# Design review of a nanobody against a DUF192 domain-containing protein

The target is a DUF192 domain-containing protein from Burkholderiales.

Target sequence: MVGVALAPLRLHRALSFKARLLGLHARPRLSPEQGLWLYPCRAVHTFGLAYDIDVVFLDAGLRVLKVHASLGPGRMAFCLRASSVVELHGGYCMGNPYYSNAIRQALVE

Starting nanobody, numbered sequentially along the chain: QVQLVESGGGLVQAGGSLRLSCAASGSISNVVAMGWYRQAPGKQRELVAAISNSGKIHYADSVKGRFTLSRDNAKNTVYLQMNSLKPEDTAVYYCNVNSDRAYWGQGTQVTVSS

Co-folded model of the target and the binder:
């Protein structure tokens, strides 16, 4: 068993149109163990943020399609095949090699 | 199928330098990060340095200012320049390529004698 410490992950859910539109702008900066799951969603932006985030695009089966690790402010990202998006504290995916398992676990709990 | 090949480990006196390299063969979709972890006997494997697919580089606090991560322009190879080595840097160093899953090299031993 090769161990890398797995930080716990809690995902807040942005399911309404308004919550998805506002994204992280409507909330305090995420802590390292928190994220935002936007569903349905295929695109996000970082305009108006002052910090990096990780962006993970998921298909309907919650499989990872595309990742932008440490996406800086003033950027946009999209994935046409995505059903949902997870926004994480910048650097989470780089520091947690098993991030995809953590996301799936957080969404099925 | 992906293979990670590390090289550059060995025995060095404290204060010395080593340069590790890692070449990734094969194709990996959606690379999230590439870098190095290390594991001393009886300890968990810990992040040493990594570069994200956005180009951001992170170093563990214990190695900042002494270690430098760099990437080949072809983006298939990463290097770890380790300067001012200390006995506590002794460990097996593993190359890591992270995508939707984690890929690991076999490891290369670094031993720093006092």
């Amino acid at each position: 068993m090769v161990g890398v410490a797995l930080a716990p992950l809690r995902l807040h859910r942005a399911l309404s149109f308004k919550a998805r539109l506002l994204g992280l702008h409507a909330r305090p900066r995420l802590s390292p163990e928190q994220g935002l799951w936007l569903y349905p969603c295929r695109a996000v932006h970082t305009f108006g943020l002052a910090y990096d985030i990780d962006v993970v695009f998921l298909d309907a089966g919650l499989r990872v399609l595309k990742v932008h690790a440490s996406l800086g402010p003033g950027r946009m990202a999209f994935c046409l095949r995505a059903s949902s998006v997870v926004e994480l504290h910048g650097g989470y995916c780089m520091g947690n090699p098993y991030y995809s398992n953590a996301i799936r676990q957080a969404l099925v709990e | 199928q992906v293979q990670l090949v590390e090289s550059g480990g060995g025995l060095v006196q404290a204060g010395g330098s080593l340069r590790l390299s890692c070449a990734a063969s094969g194709s990996i979709s959606n690379v999230v990060a590439m870098g190095w972890y290390r594991q001393a006997p009886g300890k968990q494997r810990e992040l040493v340095a990594a570069i994200s697919n956005s180009g951001k580089i992170h170093y563990a606090d214990s190695v900042k200012g002494r270690f430098t991560l760099s990437r080949d322009n072809a983006k298939n190879t990463v290097y770890l320049q380790m300067n001012s080595l200390k006995p506590e840097d002794t460990a097996v160093y593993y190359c890591n390529v992270n995508s939707d899953r984690a890929y690991w090299g076999q490891g290369t031993q670094v031993t720093v004698s006092s």

All structures and binding outcomes here are computed predictions, not experimental measurements.

1. The CDR2 substitution N53Y is predicted to diminish binding relative to the starting design. The binder's N53 hydrogen-bonds to the backbone of target V67 and A69, whereas Y53 finds no stable contact. The neighbouring binder residue S54 also loses its hydrogen bonds to the backbone of target A69 and S70, suggesting that the bulky ring disturbs the loop's fit. N53 stays.

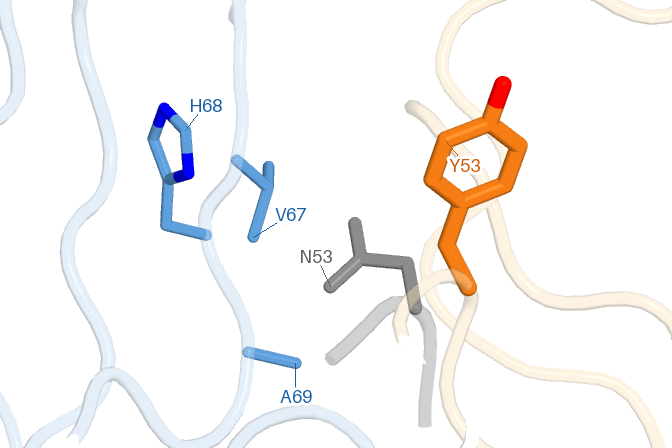
N53Y beside target V67, H68 and A69, with the old side chain in gray, the new one in orange and target residues in blue. Each close-up shows one of several predicted models, with close polar atoms joined by dashes; some don't hold up in repeat predictions, and the text doesn't count them.

2. H58Y, also in CDR2, leaves predicted binding about the same. Histidine and tyrosine both rest against target M94, so either ring appears to serve as a surface for the methionine, with no evident benefit from the hydroxyl. The starting design remains the best design so far.

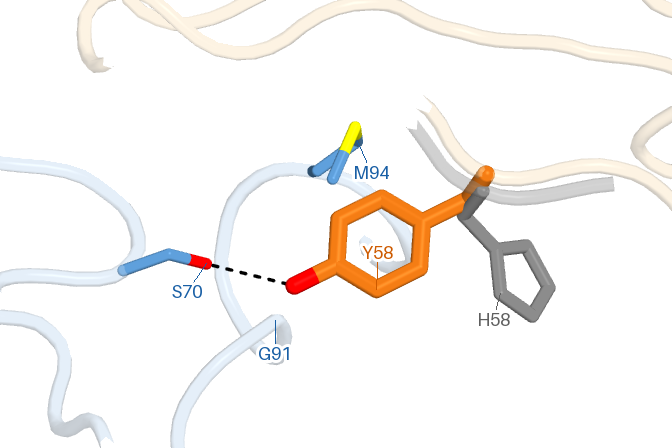
H58Y with target S70, G91 and M94.

3. The mutant combining A33L in CDR1 with D100N in CDR3 is expected to be a much weaker binder. Originally, binder A33 sits against target M94, and the backbone of binder D100 hydrogen-bonds to target S100. The mutant cannot be placed reliably on the target. Leucine may crowd a space suited to a methyl group, but the effects of the two substitutions cannot be separated, and neither is kept.

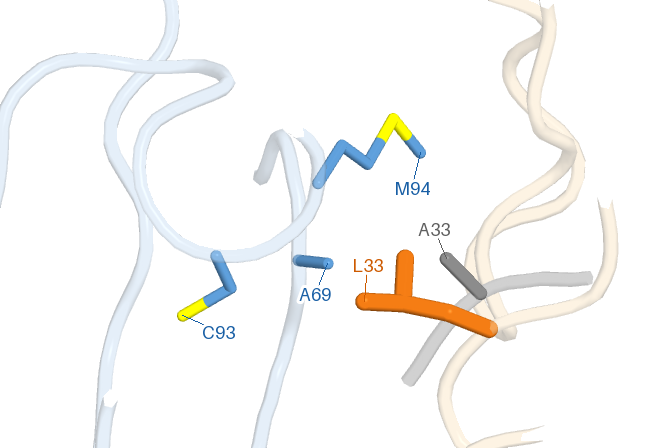
A33L with target A69, C93 and M94.

4. A102N in CDR3 is predicted to diminish binding. The binder's alanine lies against target P97 and Y98, and with asparagine the binding arrangement becomes uncertain. A small nonpolar group plausibly suits these rings better than a larger amide that needs hydrogen-bond partners. A102 is retained.

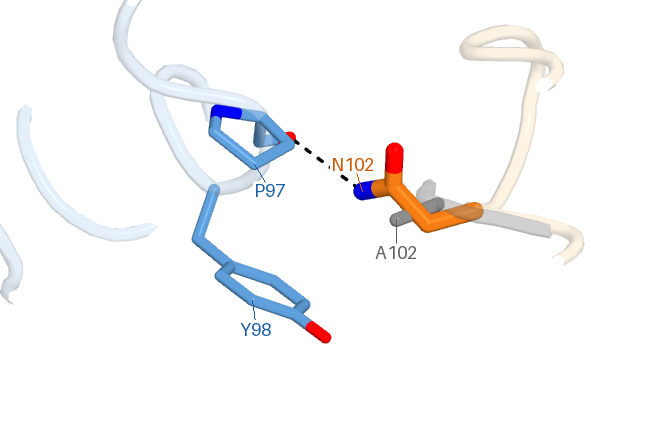
A102N beside target P97 and Y98.

5. Pairing N53Y with K56I is predicted to diminish binding sharply. Besides removing the amide that bonds to the target backbone, this removes binder K56, which forms a salt bridge with target D52 and leans on S70. No dependable complex emerges, and both substitutions are dropped. The decline exceeds that of N53Y alone, possibly because isoleucine cannot replace the charge pairing.

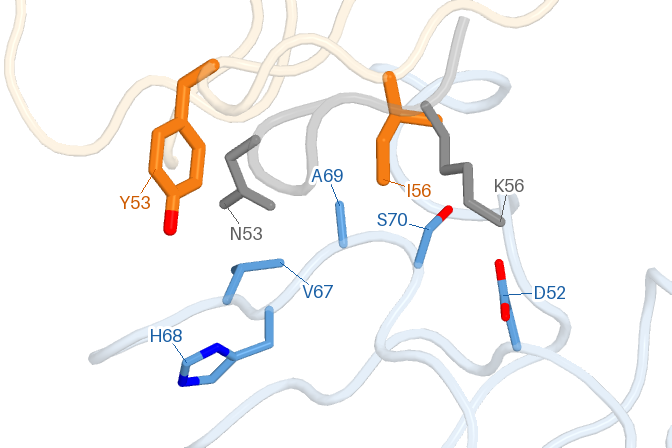
N53Y and K56I with target D52, V67, H68, A69 and S70.

6. With S52Y in CDR2, the nanobody is expected to be a far weaker binder. Binder S52 fits against target A69 and hydrogen-bonds to its backbone, while the mutant has no well-defined position on the target. Tyrosine also has a hydroxyl, but carries it on a large ring that probably cannot fit so close to the target chain. Serine stays.

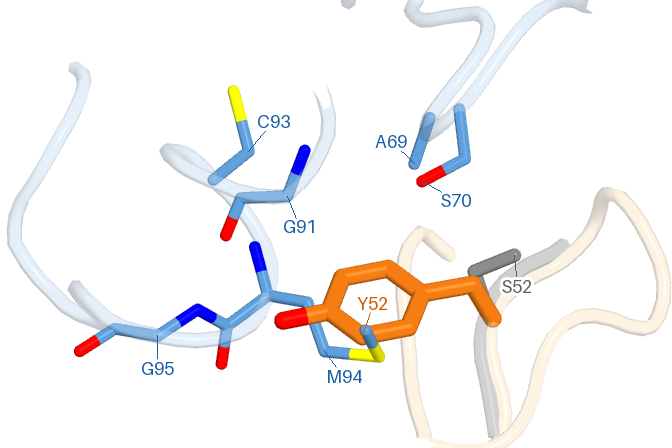
S52Y, laid onto the earlier design's pose, with target A69, S70, G91, C93, M94 and G95.

7. K56R makes no appreciable difference to predicted binding. Arginine preserves the salt bridge to target D52 and the contact with S70, and also packs against D52. Elsewhere, binder Y37 gains a hydrogen bond to the backbone of target G95. These additions bring no clear benefit, which suggests that lysine already supplies the useful feature, a positive charge. K56 is kept.

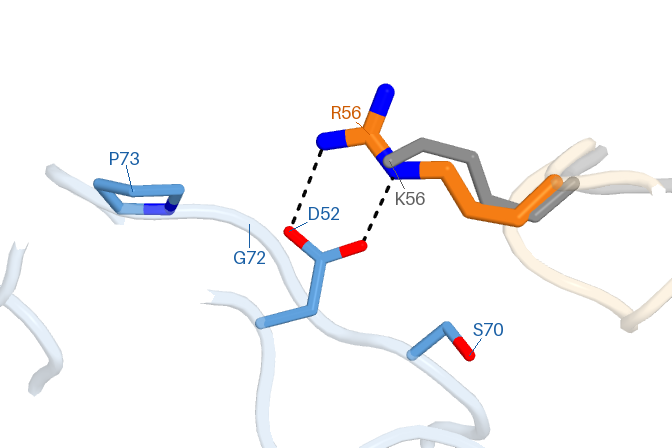
K56R with target D52, S70, G72 and P73.

8. The N53S mutant is expected to be a weaker binder and is set aside. Its placement is too uncertain to show whether serine keeps any of asparagine's bonds to the backbone of target V67 and A69. Since a small polar residue falls short as well as a large aromatic one, the reach and geometry of the amide probably matter.

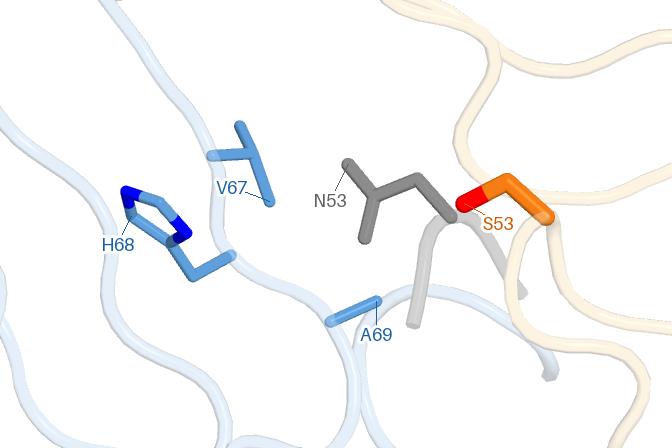
N53S beside target V67, H68 and A69.

9. Together, I51E and S52Y are predicted to diminish binding greatly. Binder I51 only grazes target M94, whereas S52 bonds to the backbone of target A69, and the mutant yields no trustworthy binding geometry. S52Y alone already causes a large decline, so this says little about glutamate at position 51. Neither is carried forward.

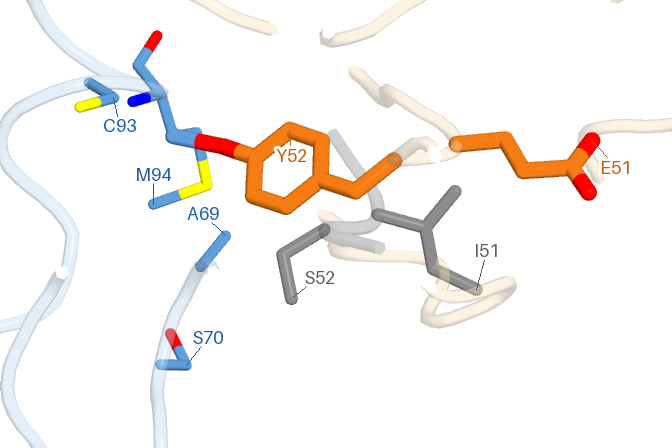
I51E and S52Y with target A69, S70, C93 and M94.

10. Combining A33W with N53F gives what is expected to be a much weaker binder. The new contacts cannot be established with confidence. Tryptophan may be too large where alanine meets target M94, and the phenylalanine side chain cannot hydrogen-bond to the backbone of target V67 and A69. Either could account for the loss, and both are discarded.

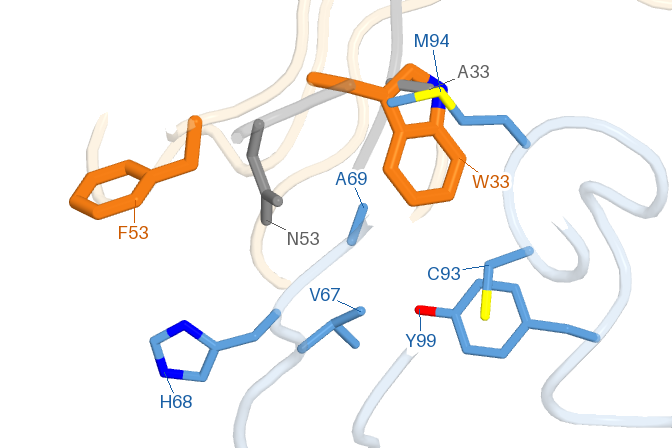
A33W and N53F with target V67, H68, A69, C93, M94 and Y99.

11. With H58W, predicted binding is essentially unchanged. Tryptophan lies against target M94, just as histidine and tyrosine do. This binder position seems to accept aromatic rings of different sizes without rewarding the extra surface. The starting design is still the best design so far.

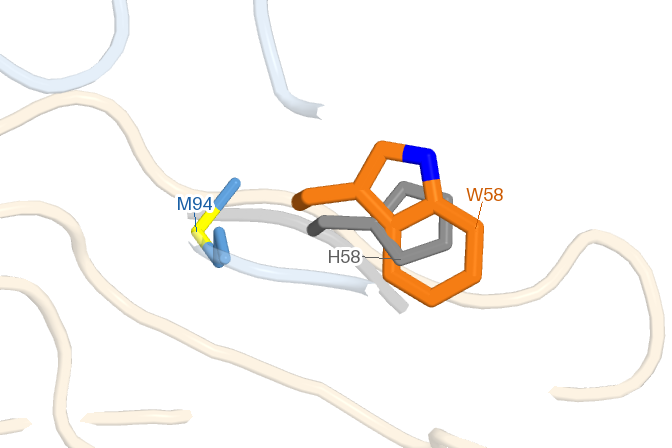
H58W beside target M94.

12. V32I in CDR1 together with K56Q is predicted to diminish binding substantially. Binder V32 nestles against target V67, C93 and Y99, and binder K56 pairs with target D52, but the mutant settles into no clear arrangement. Isoleucine's extra carbon could crowd the hydrophobic patch, or neutral glutamine could cost an important salt bridge. The cause is unresolved, and neither is adopted.

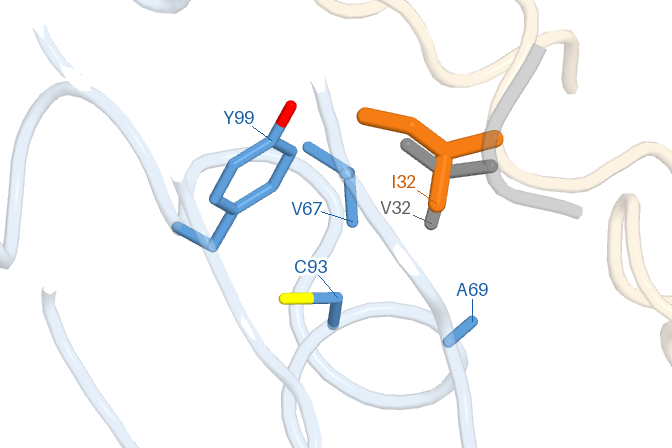
V32I with target V67, A69, C93 and Y99.

13. The mutant carrying N30R in CDR1 and N53E is expected to be a far weaker binder. Both original asparagines hydrogen-bond to the target backbone, N30 at L65 and N53 at V67 and A69. How the mutant would sit is unclear. Glutamate cannot donate hydrogen bonds as asparagine does, which may contribute, although arginine's share is unknown. Both asparagines stay.

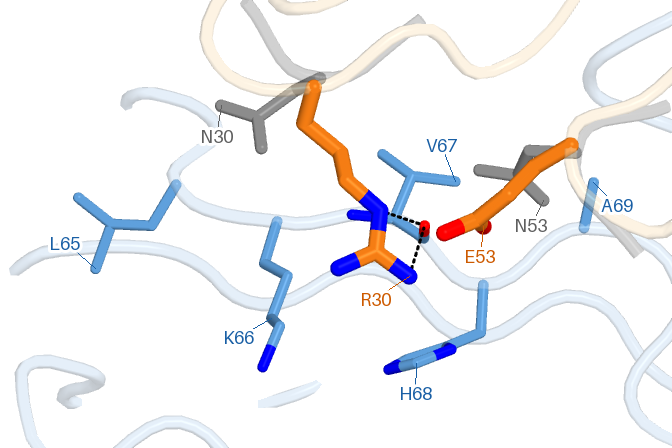
N30R and N53E with target L65, K66, V67, H68 and A69.

14. S54E together with H58Y is predicted to boost binding greatly. Binder S54 hydrogen-bonds to the backbone of target A69 and S70. The longer E54 instead hydrogen-bonds to target H68, lies along H68, A69, S70 and L71, and forms a salt bridge with R75. Binder Y58 keeps the contact with target M94. Because H58Y alone makes little difference, the gain probably comes from glutamate's reach and charge, although cooperation between the two is possible. Both are carried forward in the new best design so far.

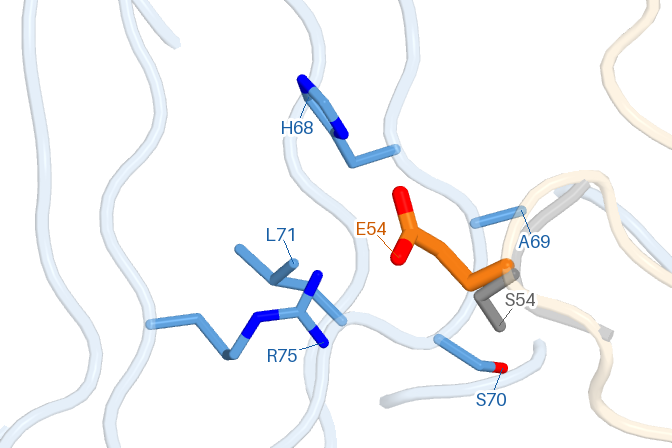
S54E with target H68, A69, S70, L71 and R75.

15. Adding N98S in CDR3 is expected to give a stronger binder than the best design so far. Binder N98 hydrogen-bonds to the backbone of target C93 and rests against P97, whereas S98 merely brushes target P97 and Y99. The contacts do not explain the improvement, since this position now engages the target less. N98S is kept alongside S54E and H58Y.

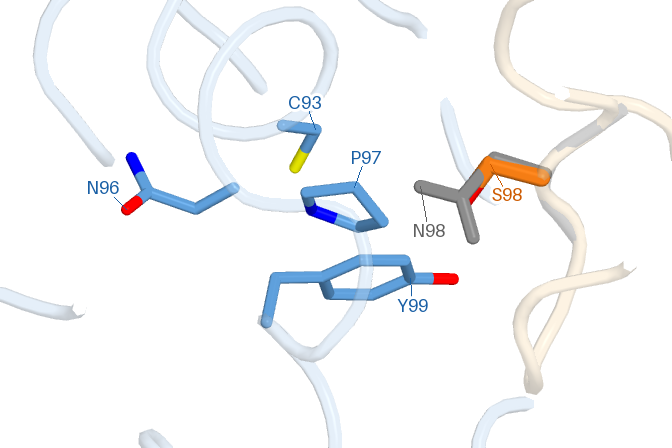
N98S with target C93, N96, P97 and Y99.

16. Introducing V32I and M34R into CDR1 is predicted to diminish binding markedly relative to the best design so far. Binder V32 touches target V67 and Y99, and I32 retains these contacts while adding C93. Neither methionine nor arginine at binder position 34 engages the target consistently, so the contacts leave the loss unexplained. This methionine usually points into a nanobody's core, where a charge could disturb the fold. However, V32I also appears in mutant 12 and is never tested alone, so it may contribute. Neither is kept.

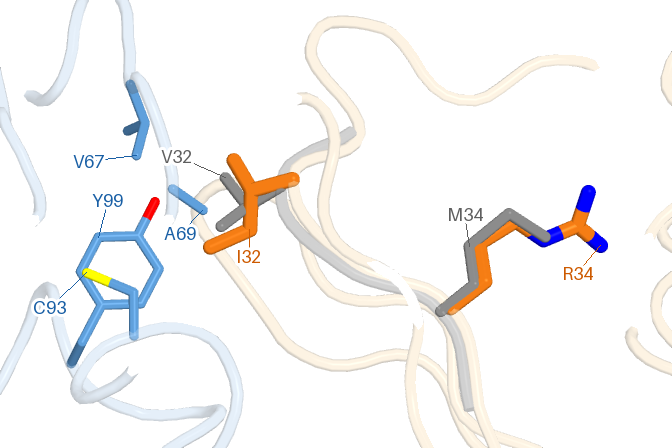
V32I and M34R with target V67, A69, C93 and Y99.

The best design overall is mutant 15, which carries S54E, H58Y and N98S. It is expected to be a much stronger binder than the starting nanobody, and its interface is modelled with confidence.

Final sequence: QVQLVESGGGLVQAGGSLRLSCAASGSISNVVAMGWYRQAPGKQRELVAAISNEGKIYYADSVKGRFTLSRDNAKNTVYLQMNSLKPEDTAVYYCNVSSDRAYWGQGTQVTVSS

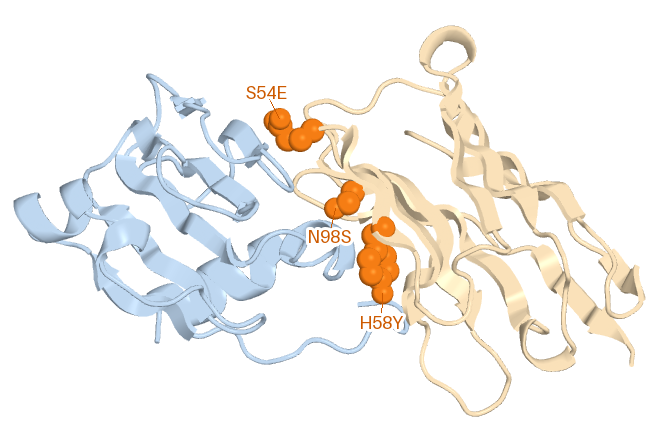
The whole final complex, with the target in pale blue, the binder in pale orange and the side chains of S54E, H58Y and N98S as orange spheres.

Against this target, the predictions favor a polar CDR2 fitted closely to the stretch from target V67 to L71. The binder's small S52 and the amide of N53 supply hydrogen bonds to the target backbone. Glutamate is favored at binder position 54, where its packing and its bond to target H68 persist in the final design, although the salt bridge to R75 does not. At binder position 56, either lysine or arginine provides a positive partner for target D52.

The rest of the predicted interface is largely nonpolar. Target M94 is met by the binder's small A33 and A50 and by a ring at position 58, where histidine, tyrosine and tryptophan fare alike. Binder V32 covers target V67 and Y99, and binder A102 suits target P97 and Y98. Serine is preferred to asparagine at binder position 98 for reasons that remain unclear. The framework residues Y37, R45 and W104 between them contact target V2, G3, V4, P97 and Y98, but their substitution is untested, while the binder's S99 and D100 contribute through their backbones.

The predictions argue against replacing binder N53, putting a bulky ring at position 52 or putting a polar amide at position 102. Enlarging positions 32 or 33, removing the positive charge at 56 and introducing a charge at 34 also warrant caution, though that evidence comes only from mutants with paired substitutions.